# Nanobody substitutions against gamma-glutamylcyclotransferase

The target was gamma-glutamylcyclotransferase from Gammaproteobacteria.

Target sequence: MTIRVAVYGTLKKGLSNAHYLEHAHYLGTDCLTDIVLYDLGPWPGARLEASLGIDVEVYEIDTNQLQQLDELEDYDAIEPRNGMYDRIQIETRFGLAWVYLYLLPVEGRPRICSGGWLPGEGRDHRNMNDMEETTI

Starting nanobody: QVQLQESGGGLVQAGGSLRLSCAASGTTVEGAYMGWYRQAPGKEREFVATIWGEDNTNYADSVKGRFTISRDNAKNTVYLQMNSLKPEDTAVYYCAVVPDLLRRKLYWGQGTQVTVSS

Folding the sequences together gives this model.
Amino acid sequence: MTIRVAVYGTLKKGLSNAHYLEHAHYLGTDCLTDIVLYDLGPWPGARLEASLGIDVEVYEIDTNQLQQLDELEDYDAIEPRNGMYDRIQIETRFGLAWVYLYLLPVEGRPRICSGGWLPGEGRDHRNMNDMEETTI
Amino acid sequence: QVQLQESGGGLVQAGGSLRLSCAASGTTVEGAYMGWYRQAPGKEREFVATIWGEDNTNYADSVKGRFTISRDNAKNTVYLQMNSLKPEDTAVYYCAVVPDLLRRKLYWGQGTQVTVSS
């Protein structure tokens, strides 16, 4: 059985938890319009809300890797409401992939409707080029 | 057995100030991800502020410039300084912590009531 995960936060290449996917089979990138991100500070959380497109990396993983991700994200398979993240399958251009969904309050948190999350900034990736003339 | 105890709530006139305290036991506040949330009657709980690492902070738009989150590592305590209070700030305020970055589990305090009268 093929298991895929689509990641949008600290698990992405070059970010703090990328080592969890170091030996996973990288399939490529996708842009998901079914989720938005919220900036939680040191990591983001996704909610099922329509967006202009959130950048994700998609990996093929095994059951041991999925278990390690579930532990990191505080996913409770018996009662998801007891954890910090749930997960659901969302269609990607590589097939169905697990996406972790943040369960705690997001009202008042900075919202990311397009692009991706970067640590400490929370800005929309699609706006970076508009501001590059001075600081990026 | 992470435990958080909030204090410092009460009744205050609009425009006034309060400082909330969150004393932690069973974990340390130094470097931890700590936050304040609030819940008004009949409303969903909402985010107020977080502090993590070497004093990085994030605030809800509705409180920016009025509220300040801080911590005292020696007292193992996190604070929320609330200035220019408005009636819409009336809520139960909850402290929360993620004590271990190996697992993103948030632990909650019992809450302290803040009431802002006009």
């Amino acid at each position: 059985m093929t298991i895929r995960v689509a990641v949008y936060g600290t698990l992405k290449k070059g970010l703090s938890n990328a080592h969890y996917l170091e030996h996973a089979h990288y399939l490529g990138t996708d842009c998901l319009t079914d989720i938005v991100l919220y900036d939680l500070g040191p990591w983001p959380g996704a909610r099922l809300e329509a967006s202009l497109g959130i950048d994700v990396e998609v990996y093929e993983i095994d059951t041991n890797q999925l278990q390690q991700l579930d532990e990191l994200e505080d996913y409770d398979a018996i009662e998801p409401r007891n954890g910090m993240y749930d997960r659901i399958q969302i269609e990607t251009r590589f097939g169905l992939a697990w996406v972790y969904l943040y369960l705690l309050p997001v009202e008042g948190r900075p919202r990311i409707c397009s692009g991706g999350w970067l640590p400490g900034e929370g800005r929309d990736h699609r706006n970076m080029n508009d501001m590059e003339e001075t600081t990026i | 057995q992470v435990q958080l105890q909030e204090s410092g709530g009460g009744l205050v006139q609009a425009g006034g100030s309060l400082r909330l305290s969150c004393a932690a036991s069973g974990t340390t506040v130094e470097g931890a991800y700590m936050g304040w949330y609030r819940q008004a009657p009949g409303k969903e709980r909402e985010f107020v502020a977080t502090i993590w690492g070497e004093d990085n902070t994030n605030y809800a738009d509705s409180v920016k410039g009025r509220f300040t989150i801080s911590r005292d590592n020696a007292k193992n305590t996190v604070y929320l300084q609330m200035n220019s209070l408005k009636p819409e700030d009336t809520a139960v305020y909850y402290c929360a912590v993620v004590p271990d970055l190996l697992r993103r589990k948030l632990y909650w305090g019992q809450g302290t009531q803040v009431t802002v009268s006009s």

Every structure and binding effect described here was computed, not measured.

## The CDR3 loop and CDR1

The first mutant changed binder arginine 103 to serine and arginine 104 to proline (numbering is sequential along each chain). Following these substitutions, predicted binding was reduced. Arg104 had hydrogen-bonded to target Thr10, formed a salt bridge with Glu73 and paired backbones with Leu72. Proline, which has no backbone NH, lost all of these, a likely cause, although Ser103 may have contributed.

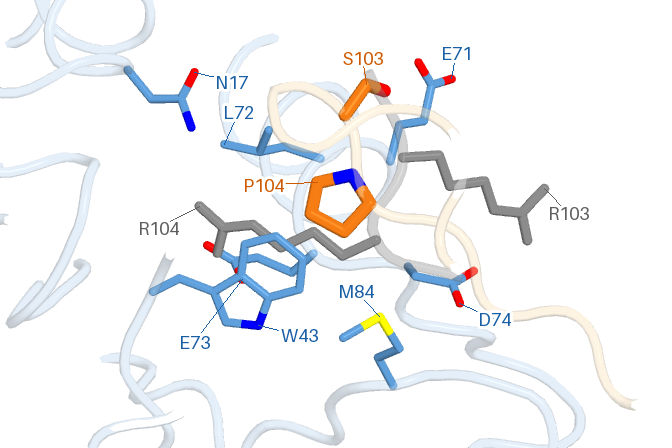
Arginine 103 to serine and arginine 104 to proline near target Trp43, Leu72 and Glu73, with old side chains gray, new ones orange and target residues blue. Here and below, any dashes link polar atoms that lie close in one sampled model; the description keeps to bonds found in a majority of the models.

Engineered into the starting design, tyrosine 33 to phenylalanine loosened predicted binding. This CDR1 ring still lay against target Pro42 and Trp43, but its hydrogen bonds to Arg109 and the Leu40 backbone were gone, suggesting that the hydroxyl mattered.

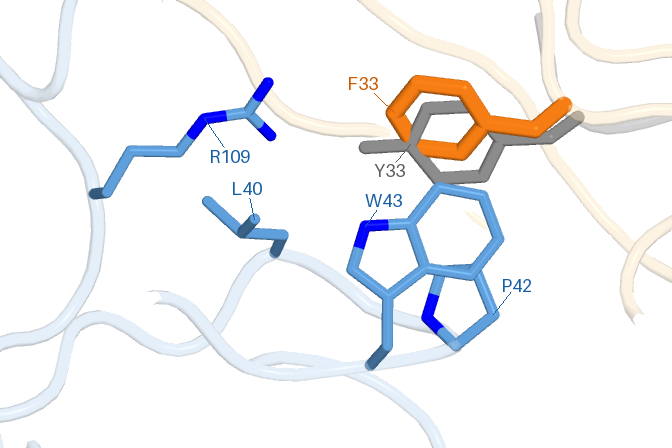
Tyrosine 33 to phenylalanine, with target Leu40, Pro42, Trp43 and Arg109.

The mutant with arginine 104 to glutamine and lysine 105 to glutamine was expected to bind about as well as the start, and was not kept. Gln104 retained target Trp43, Met84 and the Leu72 backbone bond. New hydrogen bonds, from Gln104 to target Tyr85 and Gln105 to target Asp74, may have offset the lost links to Thr10 and Glu73.

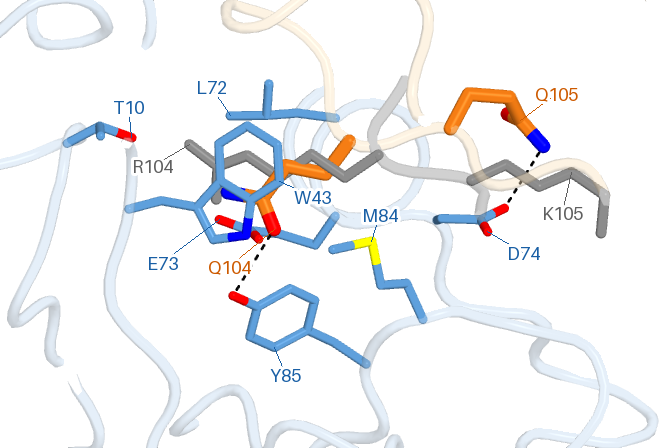
Arginine 104 and lysine 105 to glutamine, with target Glu73, Asp74 and Tyr85.

Arginine 103 to histidine was annotated as roughly neutral for predicted affinity. Where arginine had only grazed target Glu71 and Leu72, histidine rested on Leu72 and hydrogen-bonded to Tyr20. The extra contacts brought no clear benefit, so arginine stayed.

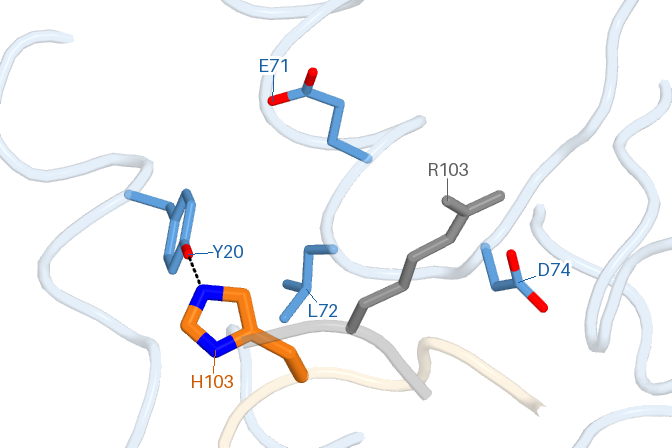
Arginine 103 to histidine, with target Tyr20, Glu71 and Leu72.

Calculations indicated that leucine 101 to glycine was about neutral toward complex formation. It removed a contact with target Trp43 that was apparently dispensable here, and was not carried forward.

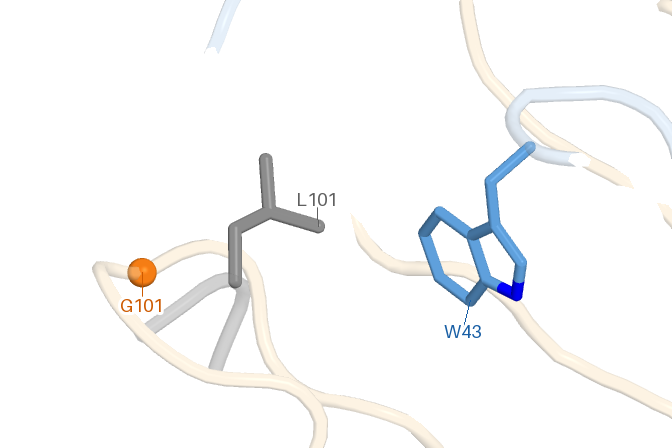
Leucine 101 to glycine, with target Trp43.

Following tyrosine 33 to phenylalanine together with leucine 106 to threonine, predicted binding was greatly reduced. The complex could not be modelled reliably, leaving the new contacts unknown. Since Phe33 alone had cost less, putting a small polar residue where Leu106 had met target Leu104 probably added to the damage.

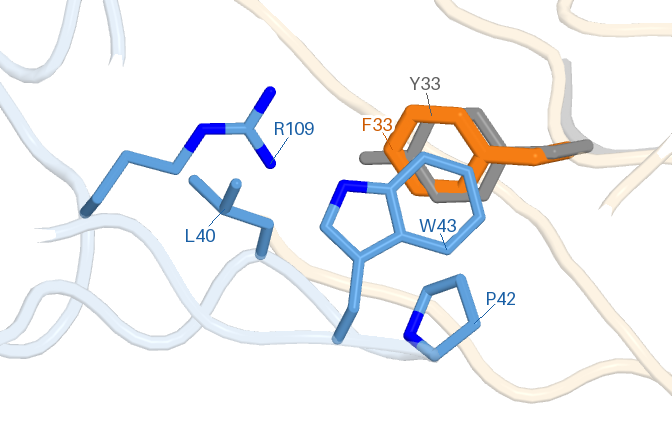
Tyrosine 33 to phenylalanine, near target Leu40, Pro42, Trp43 and Arg109.

## CDR2 and the neighbouring loops

Introduced into the starting design, threonine 50 to leucine and arginine 104 to serine sharply loosened predicted binding. No dependable binding geometry emerged. Serine is probably too short to replace arginine's contacts, but its effect could not be separated from that at CDR2 position 50, beside target Leu40 and Arg109.

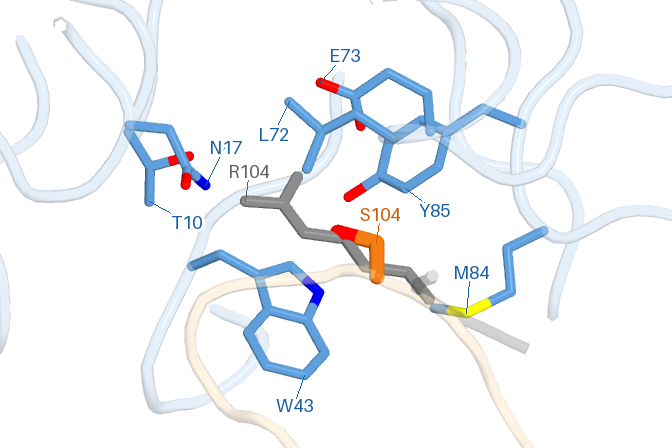
Arginine 104 to serine, with target Thr10, Trp43, Glu73 and Met84.

The mutant with leucine 102 to valine and arginine 104 to isoleucine was expected to bind less tightly than the start. Position 102 stayed peripheral. Ile104 kept target Trp43, Met84 and the Leu72 backbone bond but lost Thr10 and Glu73, suggesting that hydrophobic contact alone was insufficient.

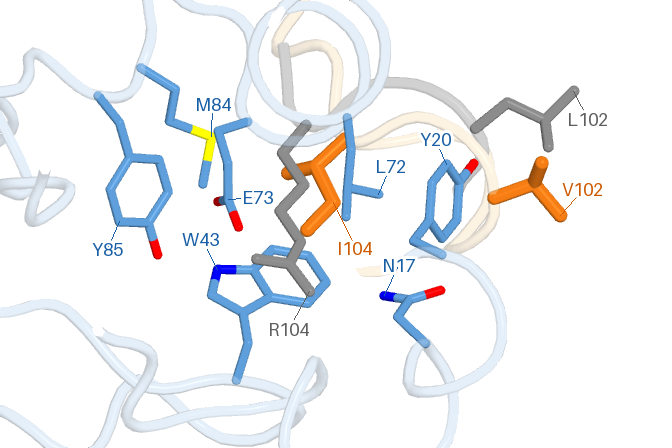
Leucine 102 to valine and arginine 104 to isoleucine, with target Tyr20, Trp43, Leu72 and Met84.

Asparagine 58 to aspartate with leucine 102 to aspartate was predicted to be affinity-enhancing, and became the best design so far. In CDR2, position 58 traded a contact with target Pro110 for a salt bridge to Arg123, while Asp102 only brushed target Asn17, Tyr20 and Leu72. The new charge pair seemed the likelier cause, though neither substitution was tried alone.

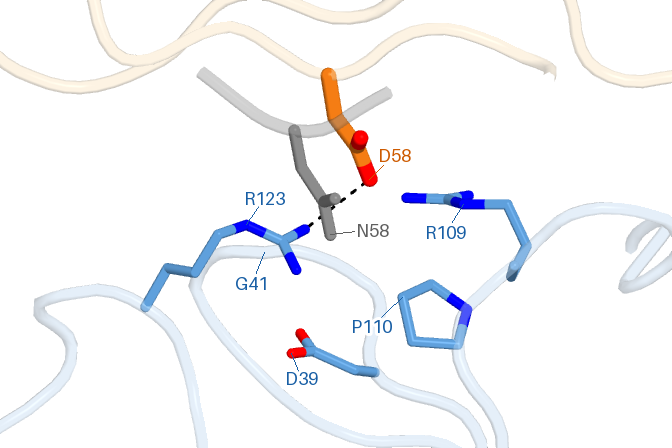
Asparagine 58 to aspartate, with target Arg109, Pro110 and Arg123.

On this new background, calculations indicated that tryptophan 52 to isoleucine with leucine 106 to tryptophan disfavored complex formation. The broad Trp52 ring had covered target Gly41 and Pro42, whereas isoleucine reached only Pro42. Trp106 met the same target residues as leucine, Met84 and Leu104. Either lost coverage or added bulk could have been responsible.

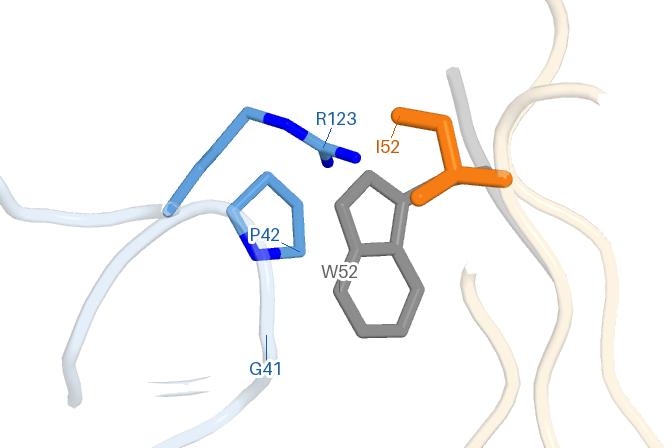
Tryptophan 52 to isoleucine, with target Gly41, Pro42 and Arg123.

Following methionine 34 to alanine and arginine 104 to proline, modelled binding was reduced. Proline again gave up arginine's network, touching only target Leu72. Neither residue at binder position 34 made lasting target contact, although alanine might have weakened the nanobody's core.

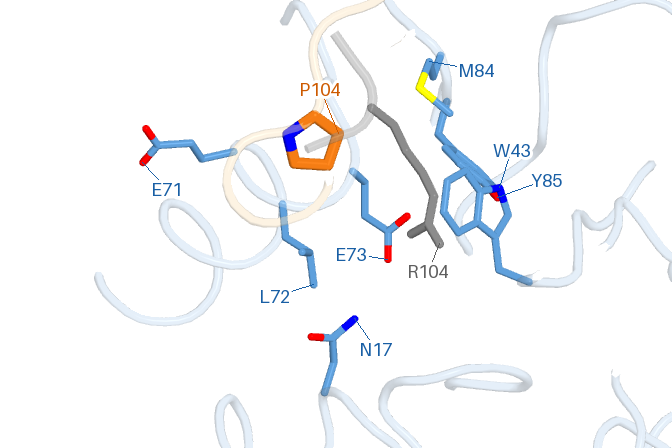
Arginine 104 to proline, with target Trp43, Leu72, Glu73 and Met84.

Engineered into the best design so far, threonine 50 to glutamine and aspartate 102 back to leucine tightened predicted binding, and both were carried forward. The longer Gln50 hydrogen-bonded to target Arg109 and the Leu40 backbone, while binder Tyr33 lost its own bond to that backbone. The Leu102 backbone gained a hydrogen bond to target Asn17, so either substitution could have helped.

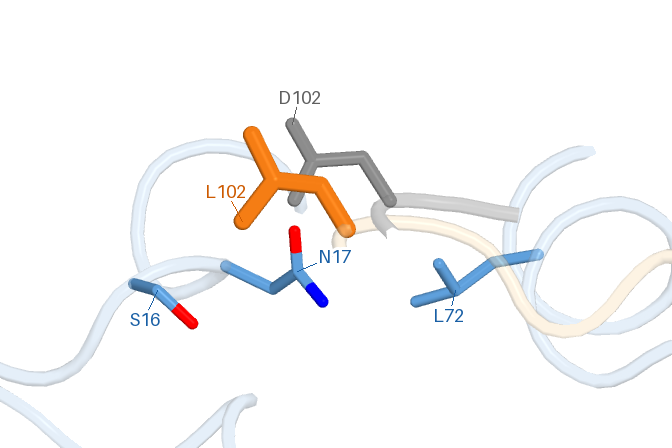
Aspartate 102 to leucine, with target Ser16, Asn17 and Leu72.

The tyrosine 33 to isoleucine mutant was expected to bind less tightly than this new best design. Isoleucine kept target Trp43 and added Pro42, so local contacts did not explain the result. Losses elsewhere, including the bond from binder Leu102 to target Asn17, hinted that tyrosine helped seat the nanobody.

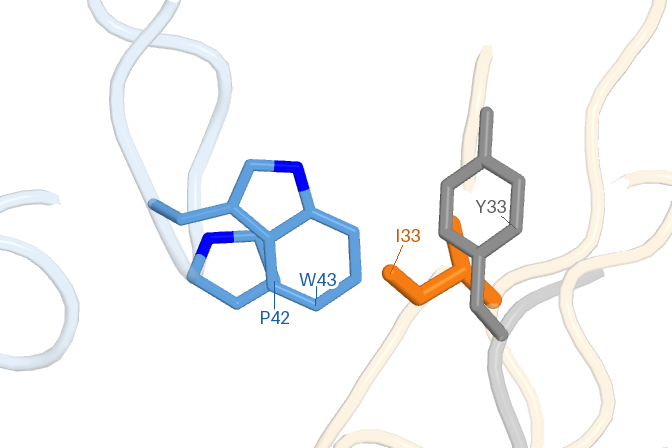
Tyrosine 33 to isoleucine, with target Pro42 and Trp43.

## Along CDR3 and across to position 58

Leucine 101 to threonine with leucine 106 to phenylalanine was predicted to be strongly affinity-reducing. Position 101 lost target Pro42, and although Phe106 still met target Met84 and Leu104, the nanobody shifted on the surface. Glycine had been tolerated at 101 in an earlier background, which tentatively pointed to the bulkier ring at 106.

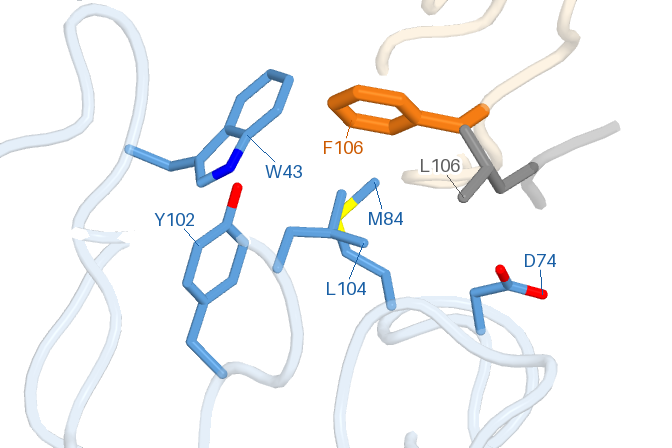
Leucine 106 to phenylalanine, with target Trp43, Met84 and Leu104.

Calculations indicated that aspartate 58 to glutamate with arginine 103 to proline strongly disfavored complex formation. Asp58 only skimmed target Arg109 in this background, whereas Glu58 formed salt bridges with Arg109 and Arg123. However, binder Leu102 lost target Asn17, and Arg104 lost its packing against target Leu72 and Tyr85. Proline may have distorted CDR3 enough to outweigh the new charge pairs.

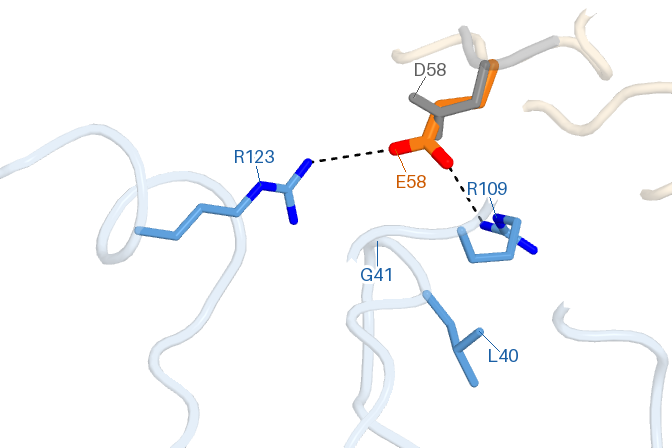
Aspartate 58 to glutamate, with target Arg109 and Arg123.

Following arginine 103 to lysine, predicted binding was enhanced, making this the best design so far. Arginine had made only glancing contacts, while the slimmer lysine settled against target Leu72, plausibly through its aliphatic stem. The gain came even though binder Arg104 lost its salt bridge to target Glu73.

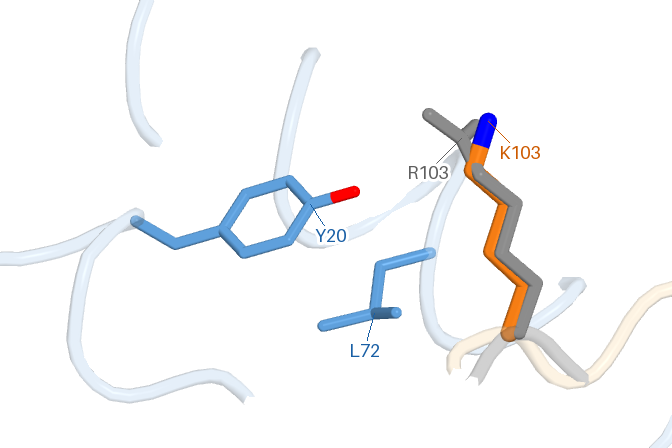
Arginine 103 to lysine, with target Tyr20 and Leu72.

Built into the Lys103 design, arginine 104 to threonine and leucine 106 to asparagine greatly loosened predicted binding. Thr104 kept target Trp43, Met84, Tyr85 and the Leu72 backbone bond but no longer reached Thr10 or Glu73. The polar Asn106 lost target Met84. Both shorter reach and poorer hydrophobic contact may have counted.

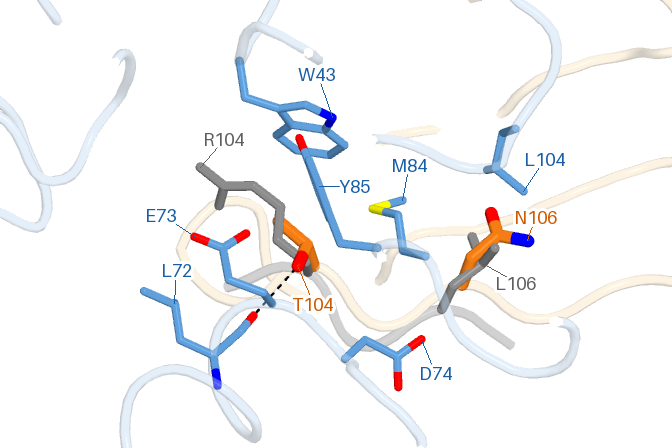
Arginine 104 to threonine and leucine 106 to asparagine, with target Trp43, Leu72, Met84 and Leu104.

The mutant with leucine 101 to tyrosine and arginine 104 to glutamate was expected to bind far less tightly than the best design so far. Tyr101 kept leucine's contacts with target Pro42 and Trp43. Glu104 lost target Thr10, Trp43 and Tyr85 and placed a negative charge beside Glu73, making it the likelier culprit.

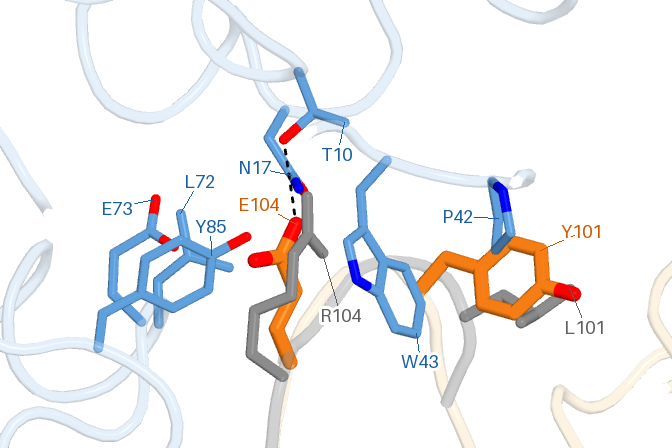
Leucine 101 to tyrosine and arginine 104 to glutamate, with target Thr10, Pro42, Trp43 and Glu73.

## The whole interface

The best design overall differed from the start by Gln50, Asp58 and Lys103, and its predicted binding was far better.

Final sequence: QVQLQESGGGLVQAGGSLRLSCAASGTTVEGAYMGWYRQAPGKEREFVAQIWGEDNTDYADSVKGRFTISRDNAKNTVYLQMNSLKPEDTAVYYCAVVPDLLKRKLYWGQGTQVTVSS

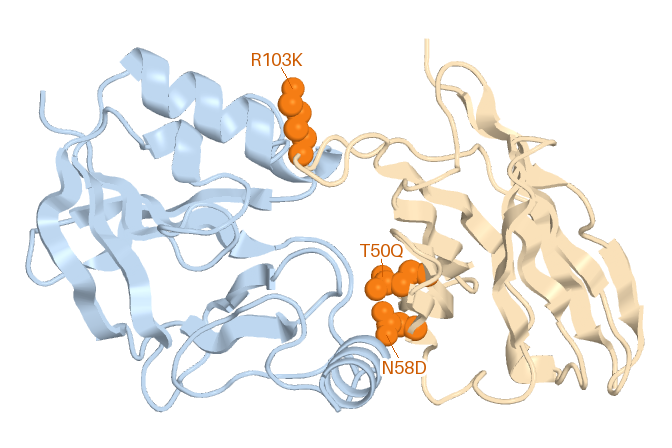
The final complex, with the target pale blue, the binder pale orange and side chains that differ from the start as orange spheres.

The predictions favor a long side chain at binder position 104 that combines packing with hydrogen bonding. Arginine lies against target Trp43, Met84 and Tyr85, reaches Thr10 and pairs backbones with Leu72. It was only ever replaced alongside another substitution, and only the glutamine mutant held level. Nearby, the predictions prefer Lys103 against target Leu72 and a medium-sized aliphatic residue, Leu106, against target Met84 and Leu104.

Across the interface, they favor the binder's aromatic Tyr33 and Trp52 over target Gly41 to Trp43. Hydrogen-bonding Gln50 and acidic Asp58, each adopted as half of a pair, suit target Arg109 and Arg123 respectively. Framework residues Tyr37 and Phe47 add contacts but were never varied.

The predictions argue against replacing Tyr33 with phenylalanine or isoleucine. On the less certain evidence of paired substitutions, they also discourage proline at 103 or 104, short, acidic or purely hydrophobic residues at 104, and polar or bulky aromatic residues at 106.